Client: The target is a DUF982 domain-containing protein from Mesorhizobium, and the binder is an 83-residue minibinder.
Target sequence: MDKLQFTVPVRIKADPTAHVSEIYDVDDALTFLQNWETGRLGPVYQTAMSSCFAAKVNEVTAEQARNDFLNFAQVAGILAKDDAPSTVPEGENGLKPVPK
Starting binder: PSKKEIKKEIKKRLKSFKKKLKKLAKNPENAKIAKELLTDLEGPDAEKNFFDIAAKQLYKLKDKAVRKEMVKEAMDIFLLINQ

Structure prediction before any mutation:
Amino acid sequence: MDKLQFTVPVRIKADPTAHVSEIYDVDDALTFLQNWETGRLGPVYQTAMSSCFAAKVNEVTAEQARNDFLNFAQVAGILAKDDAPSTVPEGENGLKPVPK
Amino acid sequence: PSKKEIKKEIKKRLKSFKKKLKKLAKNPENAKIAKELLTDLEGPDAEKNFFDIAAKQLYKLKDKAVRKEMVKEAMDIFLLINQ
Repeated sequence: MDKLQFTVPVRIKADPTAHVSEIYDVDDALTFLQNWETGRLGPVYQTAMSSCFAAKVNEVTAEQARNDFLNFAQVAGILAKDDAPSTVPEGENGLKPVPK
Repeated sequence: PSKKEIKKEIKKRLKSFKKKLKKLAKNPENAKIAKELLTDLEGPDAEKNFFDIAAKQLYKLKDKAVRKEMVKEAMDIFLLINQ
């Protein structure tokens, strides 16, 4: 329905003690980027801003904007890490986990 | 580049952007969109509100080539403002 919605949210943890924030669409990503004050001259930040803006004006897809925002989050070191294995069944995507 | 150089570049690019909008306004297909953009860009805080002003209107441009050109210029201005 919403062409600006991400198919999969991007999970953000701005520092180790912060709550995980979920970024659900291009508007959420833009809000996050506009409040992010470090590294604005970096090419990855600028690419994410540009892609999100382009998505708002129908020049790129929300998927492209998500990918560029994801790259920004990785470079900024704020992509939420699911380092601990899930303690519940993994779901549809894989083999049932076996604790090691 | 210095903050002074960035502000000068923003003003230069905004002037060019407005000039292209005035040219677009002569085409009836684009006239309403171009005139509304020009009105908003002549208002106070146009630089502060540039993202919202541009995003509200540019997607309405039907001609793909015109939209792509205007969006590219708007993106460049937006990135300079947000440095």
Structures and binding effects alike are computed, read from a structure prediction model's scoring of the interface, and none is measured. First, A74G + F78H. Both residues sit on the binder's helix 4, where A74 packs against the target's F53 and F78 against its M49. What is the predicted effect on complex formation?

Consultant: Complex formation is predicted to be disfavoured, so the starting design remains the current lead. The model finds no placement of this variant it can trust, so its new contacts can't be read. Histidine is more polar than phenylalanine and glycine has no side chain, so a loss of greasy surface is a plausible cause. The two mutations can't be separated.

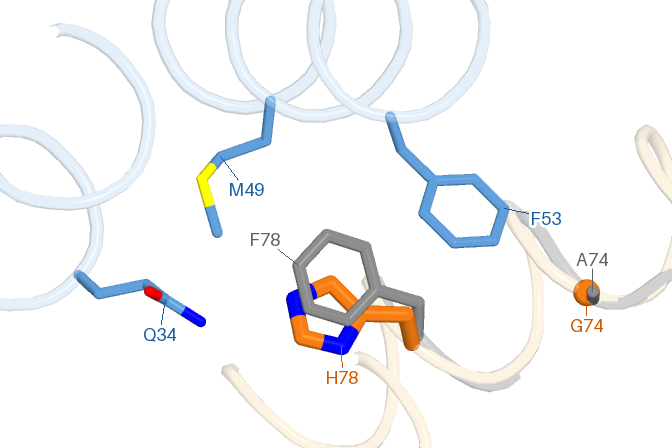
A74G + F78H laid onto the starting design's pose, near target Q34, M49 and F53, with old side chains gray, new ones orange and the target's blue. Throughout, dashed lines are the polar contacts of just the one model drawn; some don't hold up in repeat predictions, and the text doesn't count them.

Client: Next, A55V on helix 3. The alanine makes only marginal contact with the target's F53, K56 and V57. Is the variant better, worse or the same as the current lead?

Consultant: Better, by prediction, and A55V is carried forward. V55 now packs properly against those same three residues. The likely reason is size: valine offers more nonpolar surface than alanine.

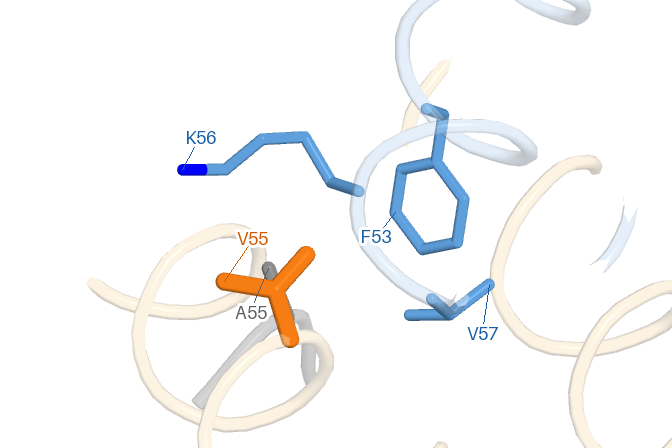
A55V, with target F53, K56 and V57.

Client: Keeping V55, take Y59K, one turn further along helix 3. Y59 packs on the target's V57. Does the variant represent an improvement?

Consultant: Yes, a predicted improvement, and K59 joins the lead. The lysine still packs on V57, while the neighbouring A54 loses its contact with the target's F53. Nothing in these contacts explains the gain.

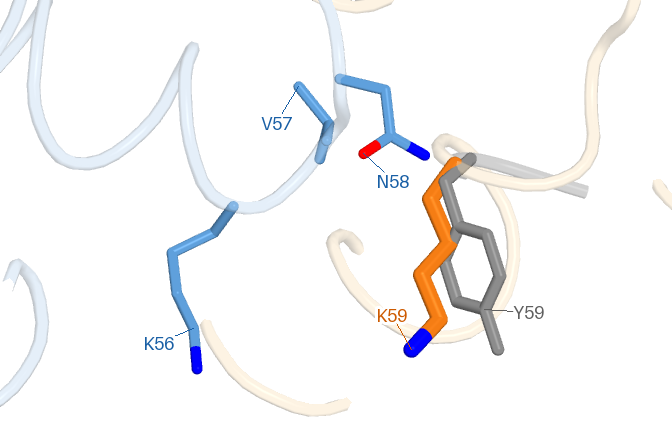
Y59K, with target K56, V57 and N58.

Client: Now K68R + F78Y, both on helix 4. K68 only grazes the target's E59, and F78 packs on M49 and F53. How would binding shift?

Consultant: It would probably strengthen, and both mutations are kept. R68 forms a salt bridge with the target's E59. Y78 keeps the packing on M49 and F53 and adds a hydrogen bond to Q34. Opposite charges pairing at E59, and a ring that gains a polar group without losing its packing, would both fit the result, but the pair was tested only together.

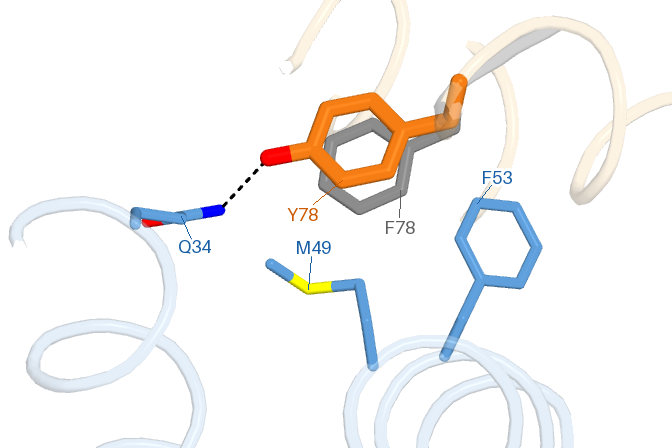
F78Y, with target Q34, M49 and F53.

Client: Then V71A + L79F, again on helix 4. V71 packs on the target's F53, V57 and E59, and L79 on Q46 and M49. Does this pair reduce binding?

Consultant: No, it is predicted to increase it, and both mutations enter the lead. A71 keeps only F53, while F79 holds both Q46 and M49. Elsewhere, the binder's R67 gains hydrogen bonds to the target's backbone at V57 and N58, and F51 reaches M49. In exchange, V55 loses V57, A74 loses F53 and Y78 loses its bond to Q34. The larger aromatic surface of F79 may contribute, but the pair leaves the credit shared.

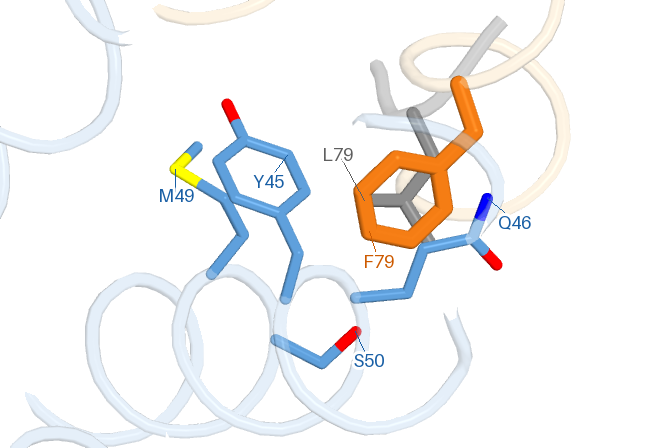
L79F, with target Y45, Q46, M49 and S50.

Client: What about F51I + V55A on helix 3? F51 packs on the target's L30, M49 and F53, and V55 on F53 and K56. What happens to complex formation?

Consultant: It is predicted to be disfavoured, so the current lead stands. I51 gives up L30 and touches Q34 instead, keeping M49 and F53. A55 still reaches F53 and K56, and A74 regains F53. Both new side chains are smaller, so reduced nonpolar surface may be the cause, with no way to tell which matters more.

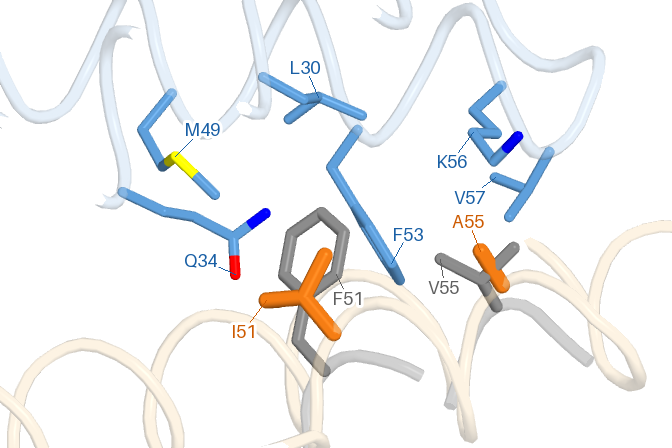
F51I + V55A, with target L30, Q34, M49, F53, K56 and V57.

Client: Try V55A with a different partner: A54M + V55A. A54 packs on the target's F53, and V55 on F53 and K56. Better, worse or the same?

Consultant: The same, by prediction, and the lead is unchanged. M54 and A55 both pack on F53, but the K56 contact goes, and R67 loses its contacts with N58. Added bulk at 54 may offset what is removed at 55, though the pair can't show that.

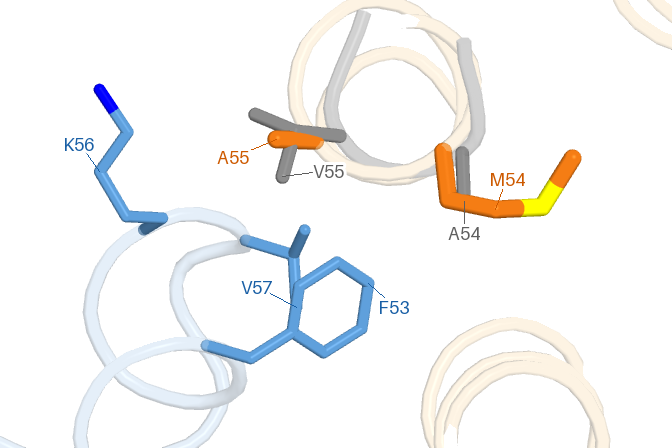
A54M + V55A, with target F53, K56 and V57.

Client: Consider M75D, in the middle of helix 4's contact face. M75 packs on the target's M49, S50 and F53. Is this an improvement?

Consultant: No, a large predicted regression, and M75 stays. D75 hydrogen-bonds to S50 and still touches F53, but loses M49. F51 and F79 lose M49 too. V55 regains V57, A74 regains F53 and Y78 regains its bond to Q34, yet none of this rescues the variant. An acidic group probably suits these nonpolar neighbours poorly.

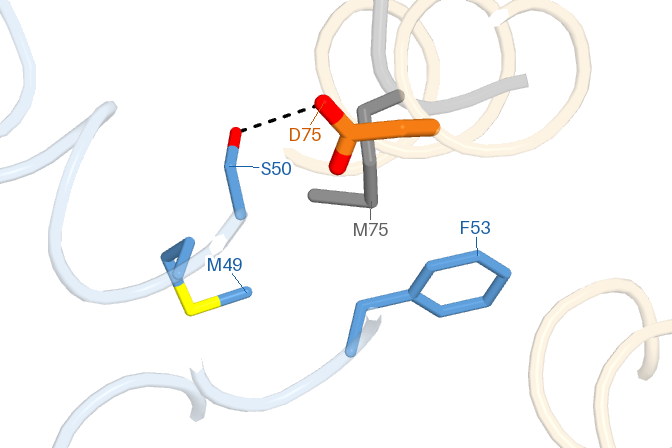
M75D, with target M49, S50 and F53.

Client: And T39K, on helix 2? T39 has no steady contact with the target. How would binding shift?

Consultant: It would probably not shift, so the current lead holds. K39 makes no steady contact either, and a side chain away from the interface has little obvious means of affecting it.

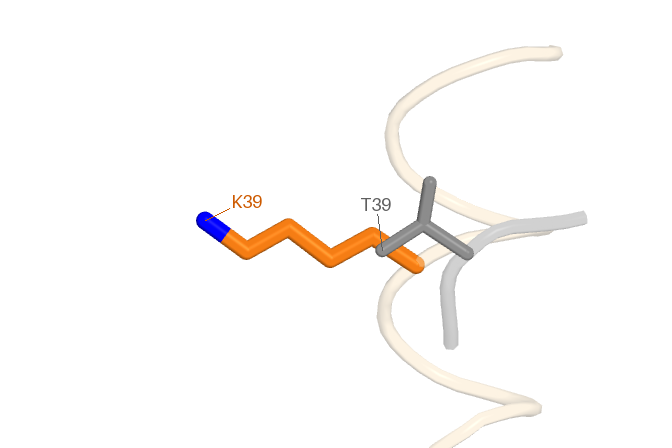
T39K, with no target residue close enough to be drawn.

Client: Back to helix 4 for F79Y. F79 packs on the target's Q46 and M49. Does the mutation reduce binding?

Consultant: Yes, by a wide margin in the prediction, and F79 is retained. Y79 keeps Q46 but loses M49, and the binder's Q83 lets go of the target's L41. The change adds a single hydroxyl to the ring, so that extra polar group is probably unwelcome here, unlike at position 78, where tyrosine came in with a favourable pair.

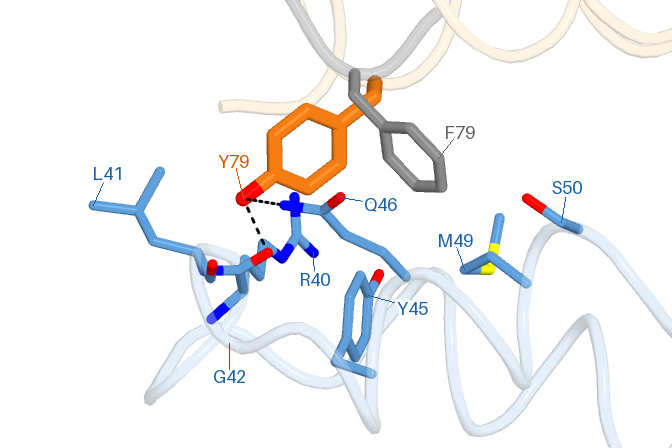
F79Y, with target R40, L41, G42, Y45, Q46, M49 and S50.

Client: Now V55A + V66I. V55 packs on the target's F53 and K56, while V66, on helix 4, has no steady target contact. What is predicted for complex formation?

Consultant: It is predicted to be left unaffected, so neither mutation is adopted. A55 keeps F53 but not K56, and I66 stays out of contact. A74 regains F53, while R67 no longer packs on N58. The modest change in nonpolar surface at 55 seems tolerable in this setting.

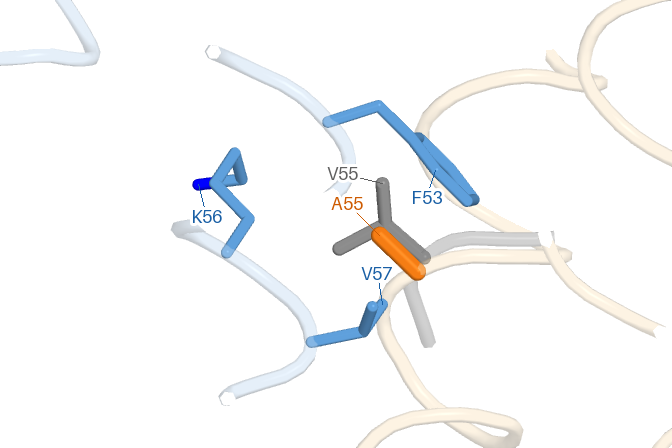
V55A, with target F53, K56 and V57.

Client: Position 79 again, this time F79E. The phenylalanine packs on the target's Q46 and M49. Better, worse or the same?

Consultant: Much worse, by prediction, and the current lead keeps F79. E79 still touches Q46 but loses M49, and the backbone hydrogen bond from the binder's N82 to the target's R40 disappears. R68 gains a backbone hydrogen bond to E59, and V55 regains V57, without making up the difference. A charged side chain is probably a poor replacement for a nonpolar ring beside M49.

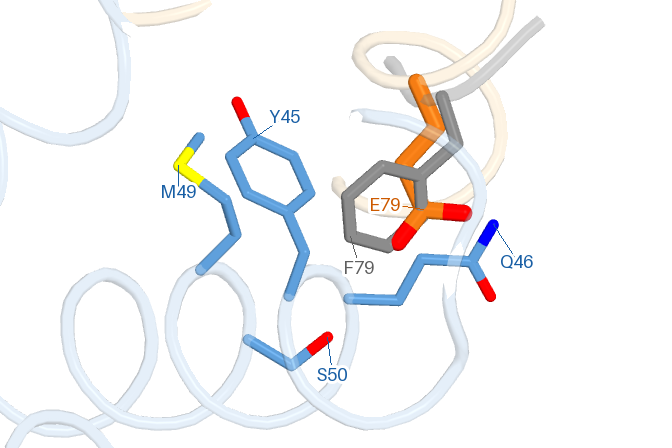
F79E, with target Y45, Q46, M49 and S50.

Client: Next, K59P, within helix 3. K59 packs on the target's V57. Would this be an improvement?

Consultant: No, a predicted regression, and K59 remains. P59 still packs on V57, but V55 loses K56 and R67 loses its hydrogen bond and packing at N58. F51 gains Q34, R67 gains packing on V57, and R68 gains packing on E59. Proline lacks the backbone hydrogen that helices use for bonding, so strain in helix 3 is the likeliest reason.

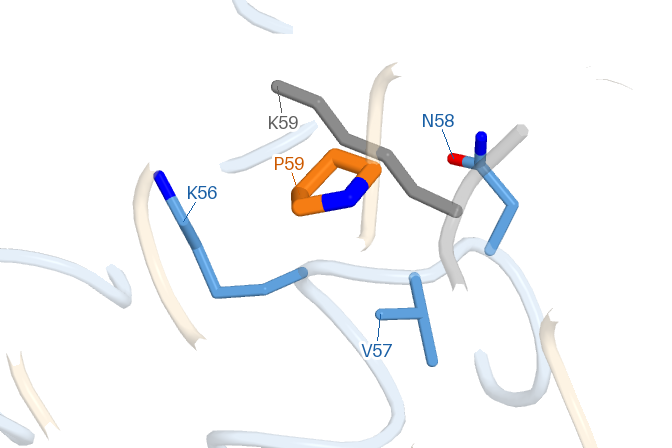
K59P, with target K56, V57 and N58.

Client: How would F51S + A71V shift binding? F51 packs on the target's L30, M49 and F53, and A71 on F53.

Consultant: It would likely weaken greatly, and the lead stays put. S51 hydrogen-bonds to Q34 but loses all three nonpolar contacts. V71 packs on both F53 and V57, and V55 regains V57, while R67 stops packing on N58. Replacing a large nonpolar ring with a small polar group is a plausible cause, though A71V may share the blame.

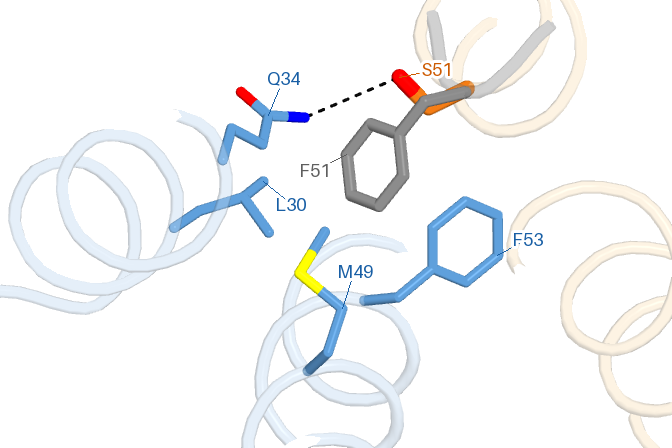
F51S, with target L30, Q34, M49 and F53.

Client: Then F51L alone. The phenylalanine packs on the target's L30, M49 and F53. Does leucine reduce binding?

Consultant: No, predicted binding holds, without a gain, so F51 stays. L51 packs only on F53, and R67 loses its packing on N58. Leucine is still sizeable and nonpolar, which may be enough at this position despite the shorter contact list.

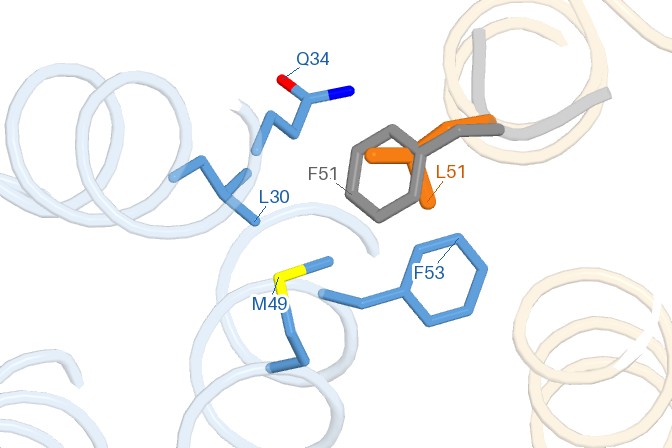
F51L, with target L30, Q34, M49 and F53.

Client: Consider A54F + F79M. A54 packs on the target's F53, and F79 on Q46 and M49. What is the predicted effect on complex formation?

Consultant: Complex formation is predicted to be strongly disfavoured, so the lead is unchanged. F54 still packs on F53, and M79 keeps both Q46 and M49. L58 gains V57, but M75 loses M49 and R67 loses its packing on N58. Bulk at 54 or the missing aromatic ring at 79 could be responsible; the contacts don't settle it.

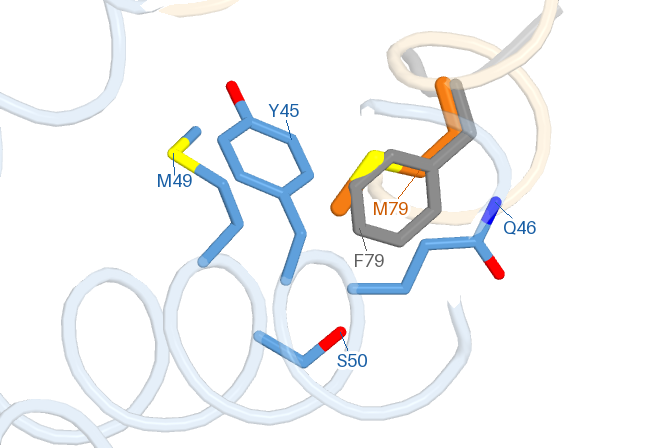
F79M, with target Y45, Q46, M49 and S50.

Client: And V55A + K59H, both on helix 3? V55 packs on the target's F53 and K56, and K59 on V57. Better, worse or the same?

Consultant: Worse, by prediction, so neither is adopted. A55 and H59 keep all of those contacts, and F51 gains Q34. R67, however, loses its hydrogen bond and packing at N58 and its packing on E59. Histidine is shorter than lysine and less reliably charged, but the contacts don't show whether that matters.

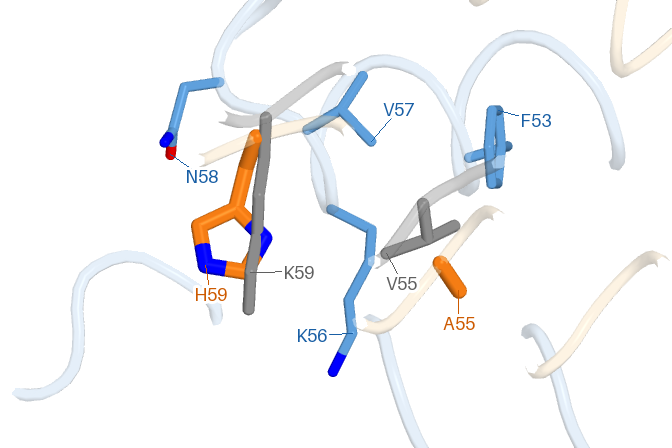
V55A + K59H, with target F53, K56, V57 and N58.

Client: Which design is best overall?

Consultant: The lead carrying A55V, Y59K, K68R, V71A, F78Y and L79F, which is predicted to bind far better than the starting design.
Final binder: PSKKEIKKEIKKRLKSFKKKLKKLAKNPENAKIAKELLTDLEGPDAEKNFFDIAVKQLKKLKDKAVRREMAKEAMDIYFLINQ

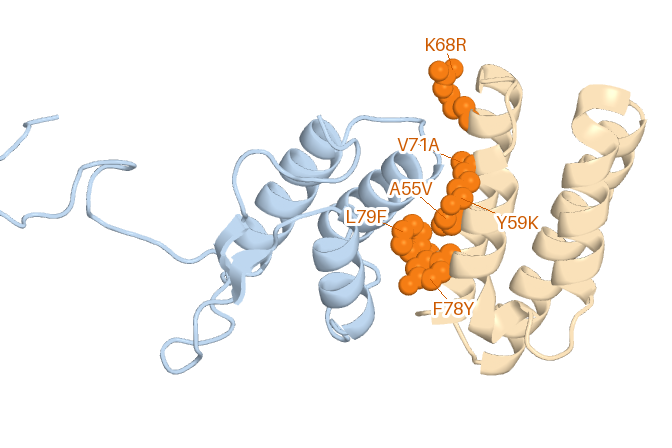
The whole final complex, target pale blue and binder pale orange, with the side chains that differ from the start as orange spheres.

Client: So what does this target want from a binder?

Consultant: The predictions favor a nonpolar face on helices 3 and 4, set against the target's L30, M49, F53 and V57. Position 79 is the most exacting: keep phenylalanine, since tyrosine and glutamate alone are each predicted to cost a great deal, and methionine fares badly in a pair. Position 75 wants methionine rather than an acid. Position 51 wants a large nonpolar side chain; leucine matches phenylalanine, while isoleucine and serine appear only in weaker pairs.

At 78, favor an aromatic ring. Tyrosine came in with a favourable pair, histidine with an unfavourable one. Valine at 55 helps when first introduced, but alanine later costs nothing clear in two of its pairs, so that position looks forgiving. Lysine suits 59, for reasons the contacts leave open; avoid proline there, and treat histidine with caution.

At the edge, arginines at 67 and 68 suit the target's acidic E59, and R67 also reaches the backbone of V57 and N58. The separate value of R68 and A71 remains untested, as each arrived with a partner. Above all, avoid placing charge or extra polarity against M49 and F53: a new hydrogen bond there, as with D75, isn't predicted to repay the nonpolar contact it replaces.